# Fitting a minibinder to an Arthrobacter MarR-type protein

The target was an HTH marR-type domain-containing protein from Arthrobacter.

Target sequence: MTSATGNHLSDPEDLPMVDLLRRCSIYLAGVEKDLAEKAGLNTTDARALALIVEADAGVEAFSPRVLADVLDVSTASMTAVTDRLEKAGLVERRPNIADRRKICLHPTSHGSAVHVHIQSGLRETITESLAPLSAQDSDAFHRGLRALAQL

Starting binder: SFKFFVKKIKDKFKDGVKDLKEENGDAFEKLEEKGFDKKLEEVLDQAIEFAKEDGSEKLIENAAKDILYYLKKALKKAQ

All structures and binding outcomes here were predicted by computer, not measured.

## Contacts along helices 2 and 3

The first variant put leucine in place of the binder's Ala51, which had no steady target contact, and histidine in place of Tyr70, which touched target Ala57 and hydrogen-bonded to His115 and Gln119. When both were introduced, the predicted complex was weaker. No reliable bound structure emerged to explain why, and the starting design remained the baseline.

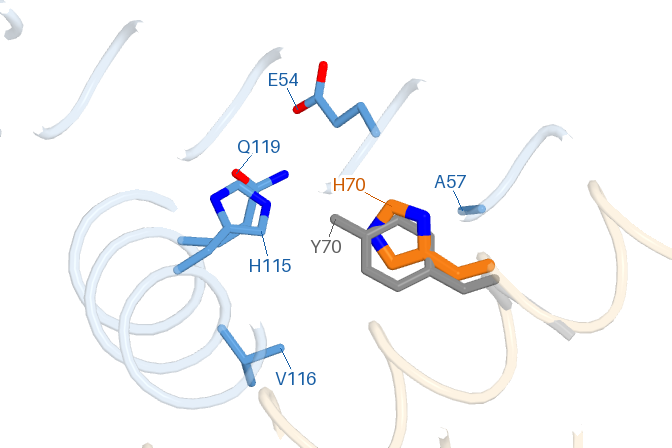
Histidine (orange) in place of Tyr70 (gray), with target Ala57, His115 and Gln119 among the blue residues. Throughout, dashed lines are the polar contacts of just the one model drawn; some don't hold up in repeat predictions, and the text doesn't count them.

Next came aspartate in place of Phe36, which grazed target Asp56 and Ala57, and leucine in place of Lys77, which touched target Gly58 and formed a salt bridge with Glu60. When the pair was modeled, the complex was destabilized, and its arrangement was uncertain. Repulsion from target Asp56 may have contributed, but neither substitution was tested alone.

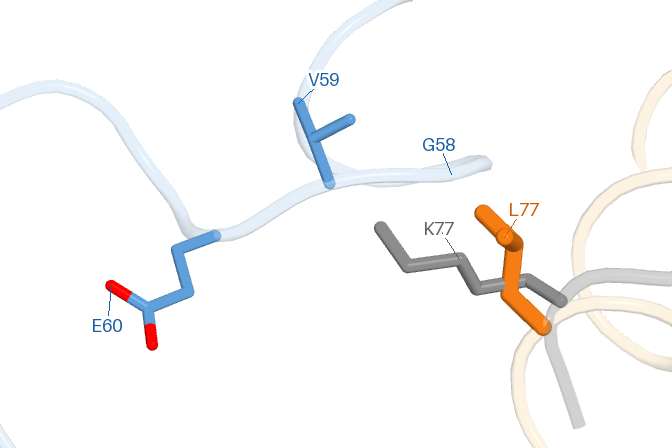
Leucine in place of Lys77, with target Gly58, Val59 and Glu60.

Isoleucine went in place of Leu59, which rested against target Ser120. This variant's affinity was estimated to be close to the baseline's. Ile59 met target His117 instead, apparently an even trade, and was not kept.

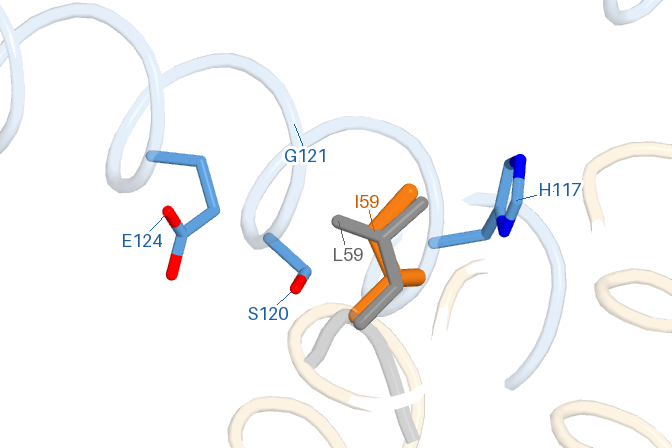
Isoleucine in place of Leu59, with target His117 and Ser120.

Glutamate in place of Gln46 changed a helix 2 residue that touched and hydrogen-bonded to target His110. Carrying it, the modeled complex appeared as stable as the baseline. Glu46 added a hydrogen bond to that histidine's backbone and reached target Ala113, while binder Phe50 lost touch with the histidine. These changes may have canceled out, and glutamine stayed.

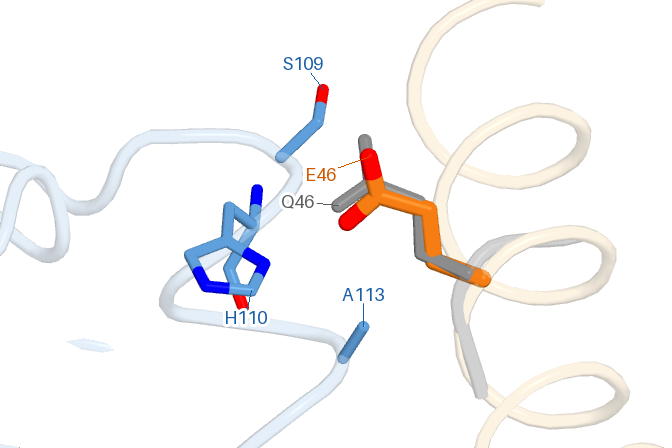
Glutamate in place of Gln46, with target Ser109, His110 and Ala113.

Arginine in place of Lys77 preserved the positive charge beside target Gly58 and Glu60. After this substitution, predicted affinity was about the same. Arg77 kept the salt bridge, reached target Val59 and hydrogen-bonded to the Gly58 backbone, gains perhaps offset by a lost backbone hydrogen bond between binder Asn62 and target Arg123. Lysine was retained.

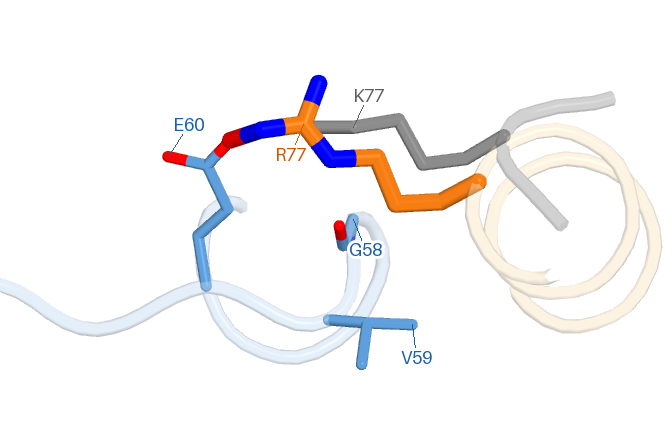
Arginine in place of Lys77, with target Gly58, Val59 and Glu60.

Glutamate in place of Lys65 reversed the charge of a helix 3 residue with no steady target contact. Against the baseline, its predicted binding was judged better. Glu65 formed a salt bridge with target Arg123, the likely source of the gain. Binder Asn62, Tyr70 and Lys73 also added contacts with target Ser120, Val53 and Glu54, respectively. This became the baseline.

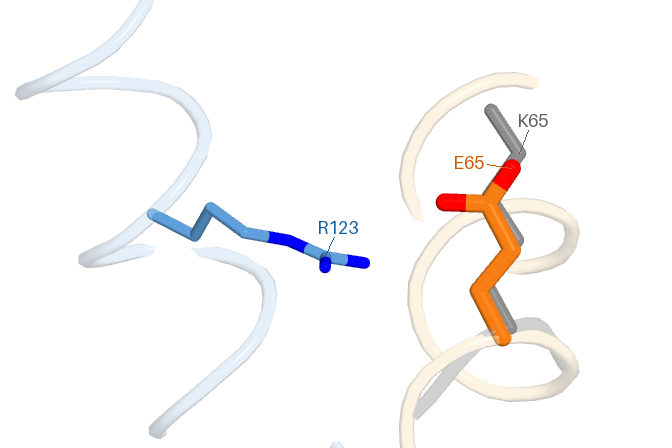
Glutamate in place of Lys65, with target Arg123.

Tryptophan was tried in place of Lys77, which now lay against target Gly58 and Val59 and paired with Glu60. When it was introduced, the computed complex was about as tight as before. Trp77 touched only target Val59, suggesting that the salt bridge was dispensable. The baseline stood.

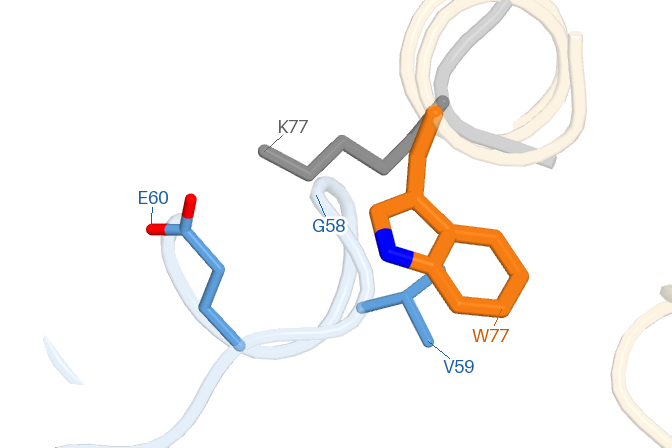
Tryptophan in place of Lys77, with target Gly58, Val59 and Glu60.

## The aromatic residues and their surroundings

Proline went in place of Phe50, whose ring lay across target His110, Ala113, Val114 and His117. When this was modeled, the complex was destabilized. The binder could not be placed reliably, plausibly because proline both removed a broad contact and disturbed helix 2.

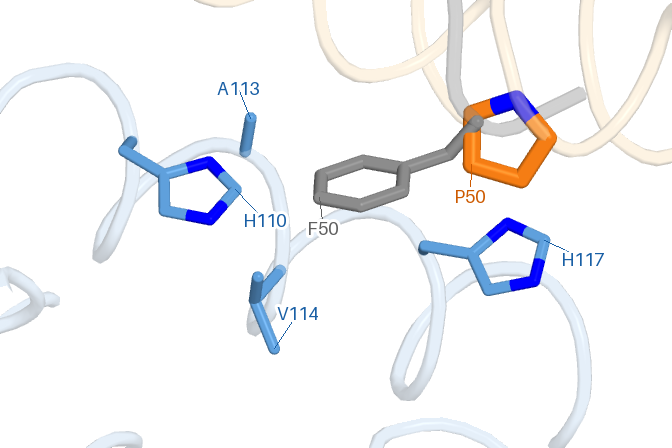
Proline in place of Phe50, with target His110, Ala113, Val114 and His117.

Another variant combined tyrosine in place of Glu65, the partner of target Arg123, with arginine in place of Tyr70, which contacted target Val53, Ala57, His115 and Gln119. Its affinity was estimated to be far lower than the baseline's, with no dependable bound structure. Losing the salt bridge or putting charge into a partly nonpolar patch could each have been responsible.

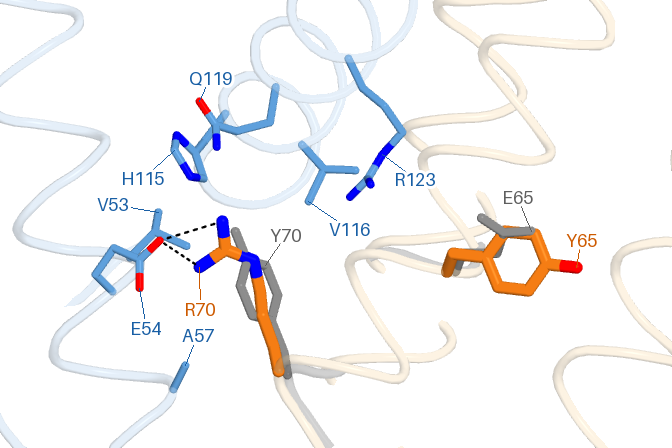
Arginine in place of Tyr70 and tyrosine in place of Glu65, with target Val53, Ala57, Gln119 and Arg123.

Tyrosine in place of Phe50 added a hydroxyl to the ring covering target His110, Ala113, Val114 and His117. Carrying it, the predicted complex appeared as stable as the baseline. Tyr50 kept all those partners except Ala113, so either ring seemed to serve. Phenylalanine stayed.

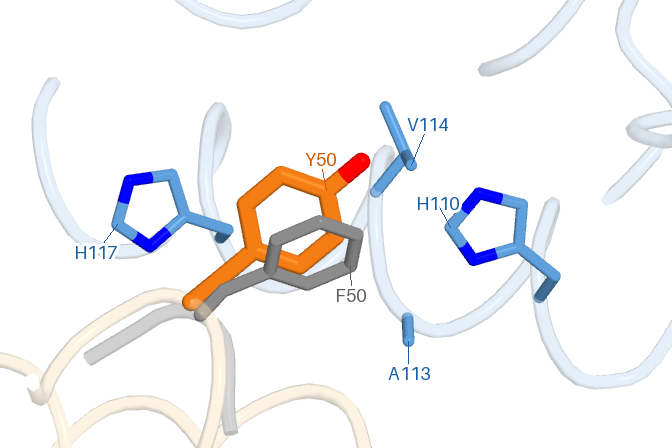
Tyrosine in place of Phe50, with target His110, Ala113, Val114 and His117.

Histidine in place of Tyr70 then returned alone, at the patch around target Val53, Ala57, His115 and Gln119. After this substitution, predicted affinity was far lower. The new contacts could not be assigned, but a smaller, more polar ring probably suited the nonpolar neighbors poorly.

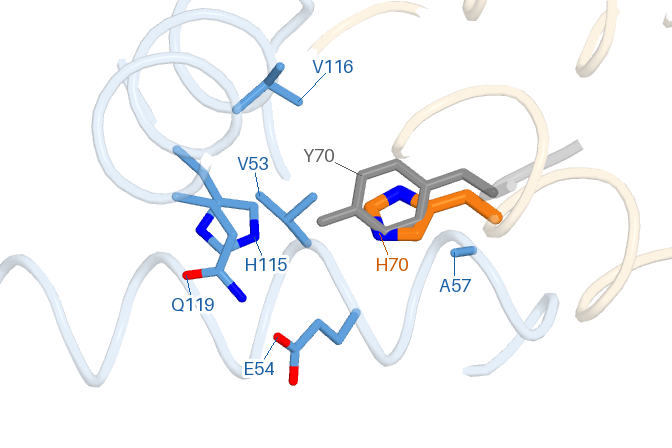
Histidine in place of Tyr70, with target Val53, Ala57, His115 and Gln119.

Leucine in place of Tyr70 removed both the ring and the hydroxyl that bonded to target His115 and Gln119. Its computed binding was judged equivalent to the baseline's. Leu70 touched only target Ala57, while binder Phe36 and Lys39 settled against target Ala57 and Ser109, respectively. Nonpolar character seemed to matter more here than hydrogen bonding, but leucine was not adopted.

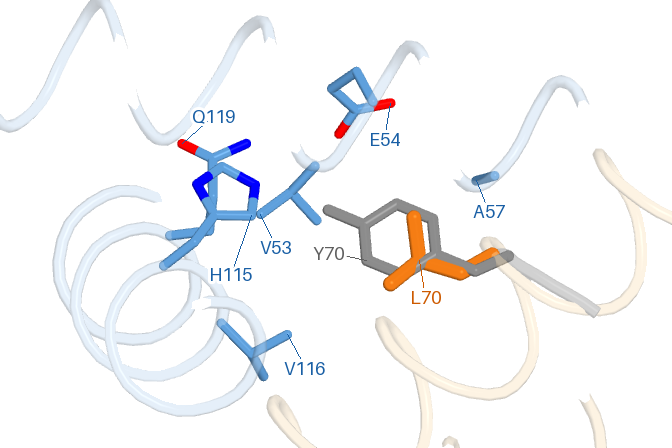
Leucine in place of Tyr70, with target Val53, Ala57, His115 and Gln119.

Isoleucine went in place of Gln46, the hydrogen-bonding partner of target His110. When it was introduced, the predicted complex was tighter. Ile46 sat against target Ser109 and Ala113, and covering these small residues with a nonpolar side chain probably outweighed the lost bond. Elsewhere, binder Phe36 reached target Ala57, and binder Tyr70 let go of target Val53. The substitution joined Glu65 in the baseline.

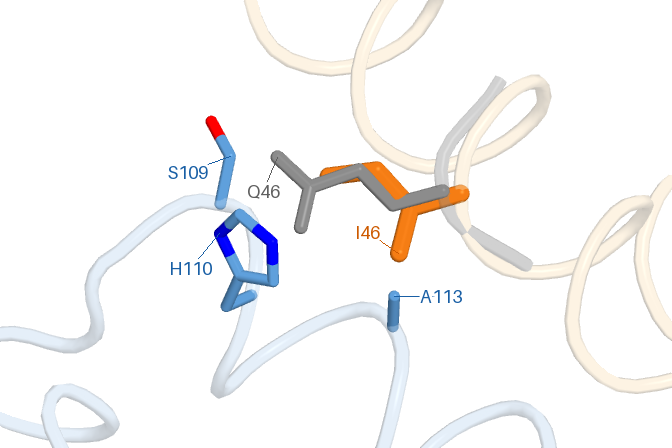
Isoleucine in place of Gln46, with target Ser109, His110 and Ala113.

Phenylalanine was tried in place of Tyr70, which still touched target Ala57 and hydrogen-bonded to His115 and Gln119. When this was modeled, the complex was stabilized. Phe70 nestled among target Val53, Ala57 and Val116, suggesting that the ring fitted this nonpolar patch better without its hydroxyl. Binder Ala63 also gained a backbone hydrogen bond to target Ser120. Phe70 was carried forward.

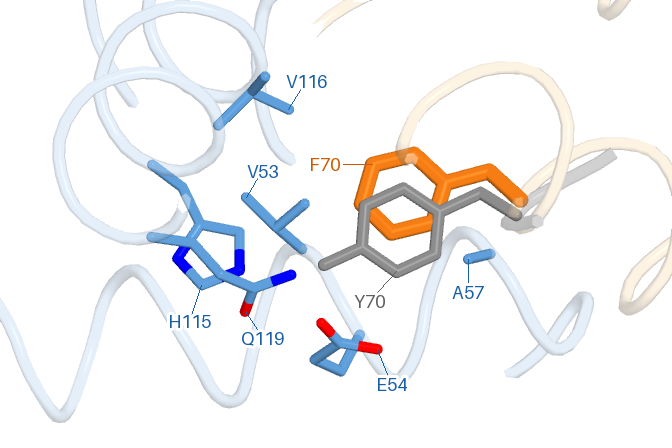
Phenylalanine in place of Tyr70, with target Val53, Ala57 and Val116.

## Around target Asp56 and Val116

One variant paired lysine in place of Phe36, which only brushed target Asp56 and Ala57, with methionine in place of Asp66, which formed a salt bridge with target Arg123. Its affinity was estimated to be higher than the baseline's. Lys36 made a salt bridge with target Asp56, and Met66 stretched along target Val116, Gln119 and Arg123. The charge pair, the added packing or both could explain the gain, and both substitutions were kept.

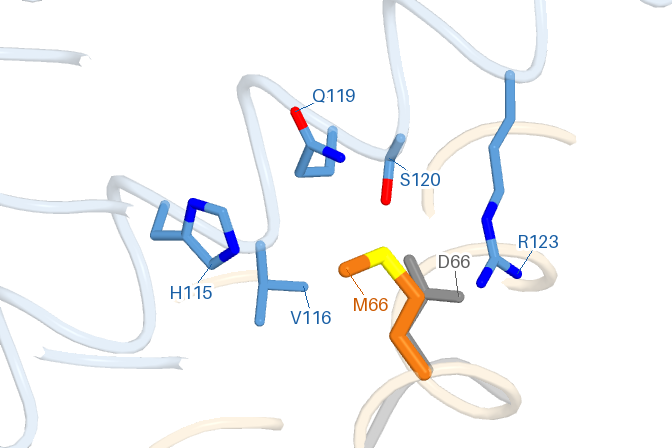
Methionine in place of Asp66, with target Val116, Gln119 and Arg123.

Histidine went in place of Lys39, which hydrogen-bonded to the backbone of target Pro107 while lying near the like charge of Arg94. Carrying it, the modeled complex appeared far less stable than the baseline. No trustworthy bound arrangement was found, though histidine may have been too short to reach that backbone. Lysine remained.

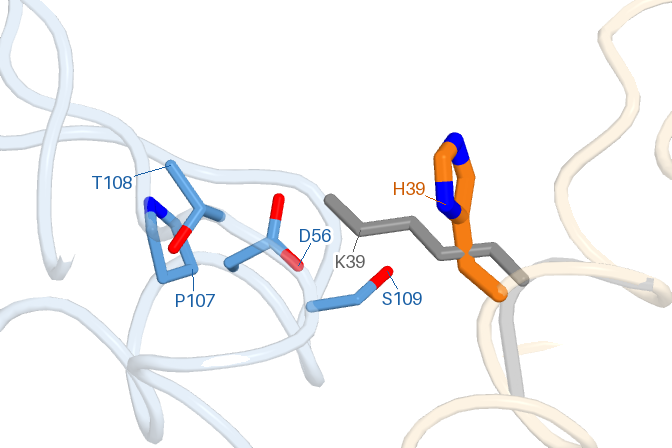
Histidine in place of Lys39, overlaid on the earlier design's pose, with target Asp56, Pro107 and Ser109.

Isoleucine in place of Ala63 enlarged a helix 3 residue whose backbone hydrogen-bonded to target Ser120. After this substitution, predicted affinity was far lower. Ile63 kept the bond and touched target Val116, and other contacts formed elsewhere, but binder Asp54, Lys58 and Asn62 lost interactions with target His117, Glu124 and Ser120, respectively. The extra bulk may have shifted the helices, although the contacts alone did not explain so large a drop.

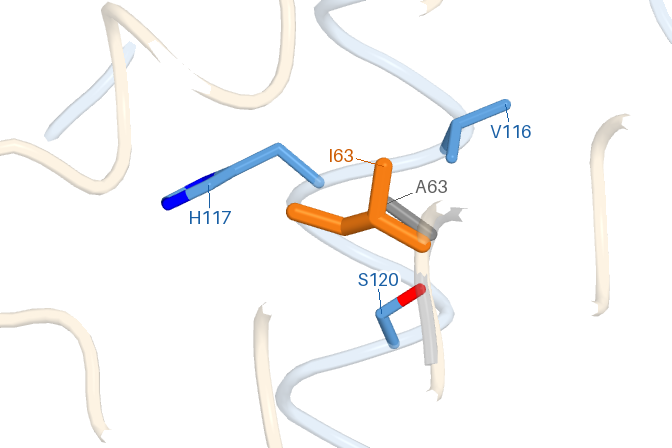
Isoleucine in place of Ala63, with target Val116, His117 and Ser120.

## The whole interface

The best design carried Lys36, Ile46, Glu65, Met66 and Phe70, and its predicted binding was far better than the starting binder's.

Final binder: SFKFFVKKIKDKFKDGVKDLKEENGDAFEKLEEKGKDKKLEEVLDIAIEFAKEDGSEKLIENAAEMILYFLKKALKKAQ

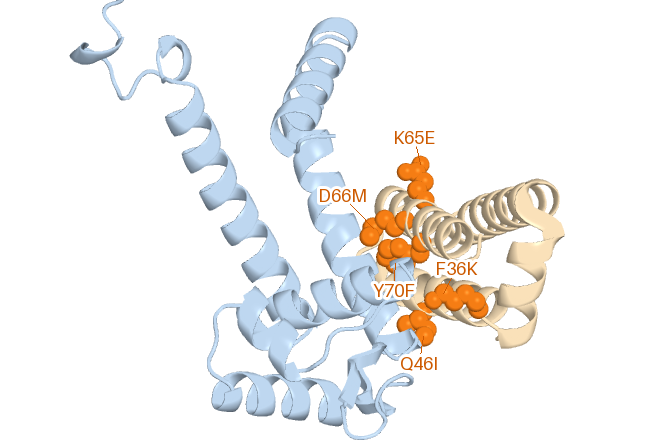
The final complex, with the target pale blue, the binder pale orange and the substituted side chains as orange spheres.

The predictions favored a nonpolar core on binder helices 2 and 3: isoleucine at 46 against target Ser109 and Ala113, an aromatic ring at 50 spanning target His110 to His117, and phenylalanine at 70 among target Val53, Ala57 and Val116. Around that core, they favored glutamate at 65 for target Arg123 and lysine at 39 for the backbone of target Pro107. Lysine at 36 and methionine at 66 were supported only as a pair.

Binder positions 59 and 77 appeared more tolerant. The changes that the predictions argued against were proline at 50, histidine at 39 or 70, a bulky side chain such as isoleucine at 63 and, less certainly, a positive charge at 70.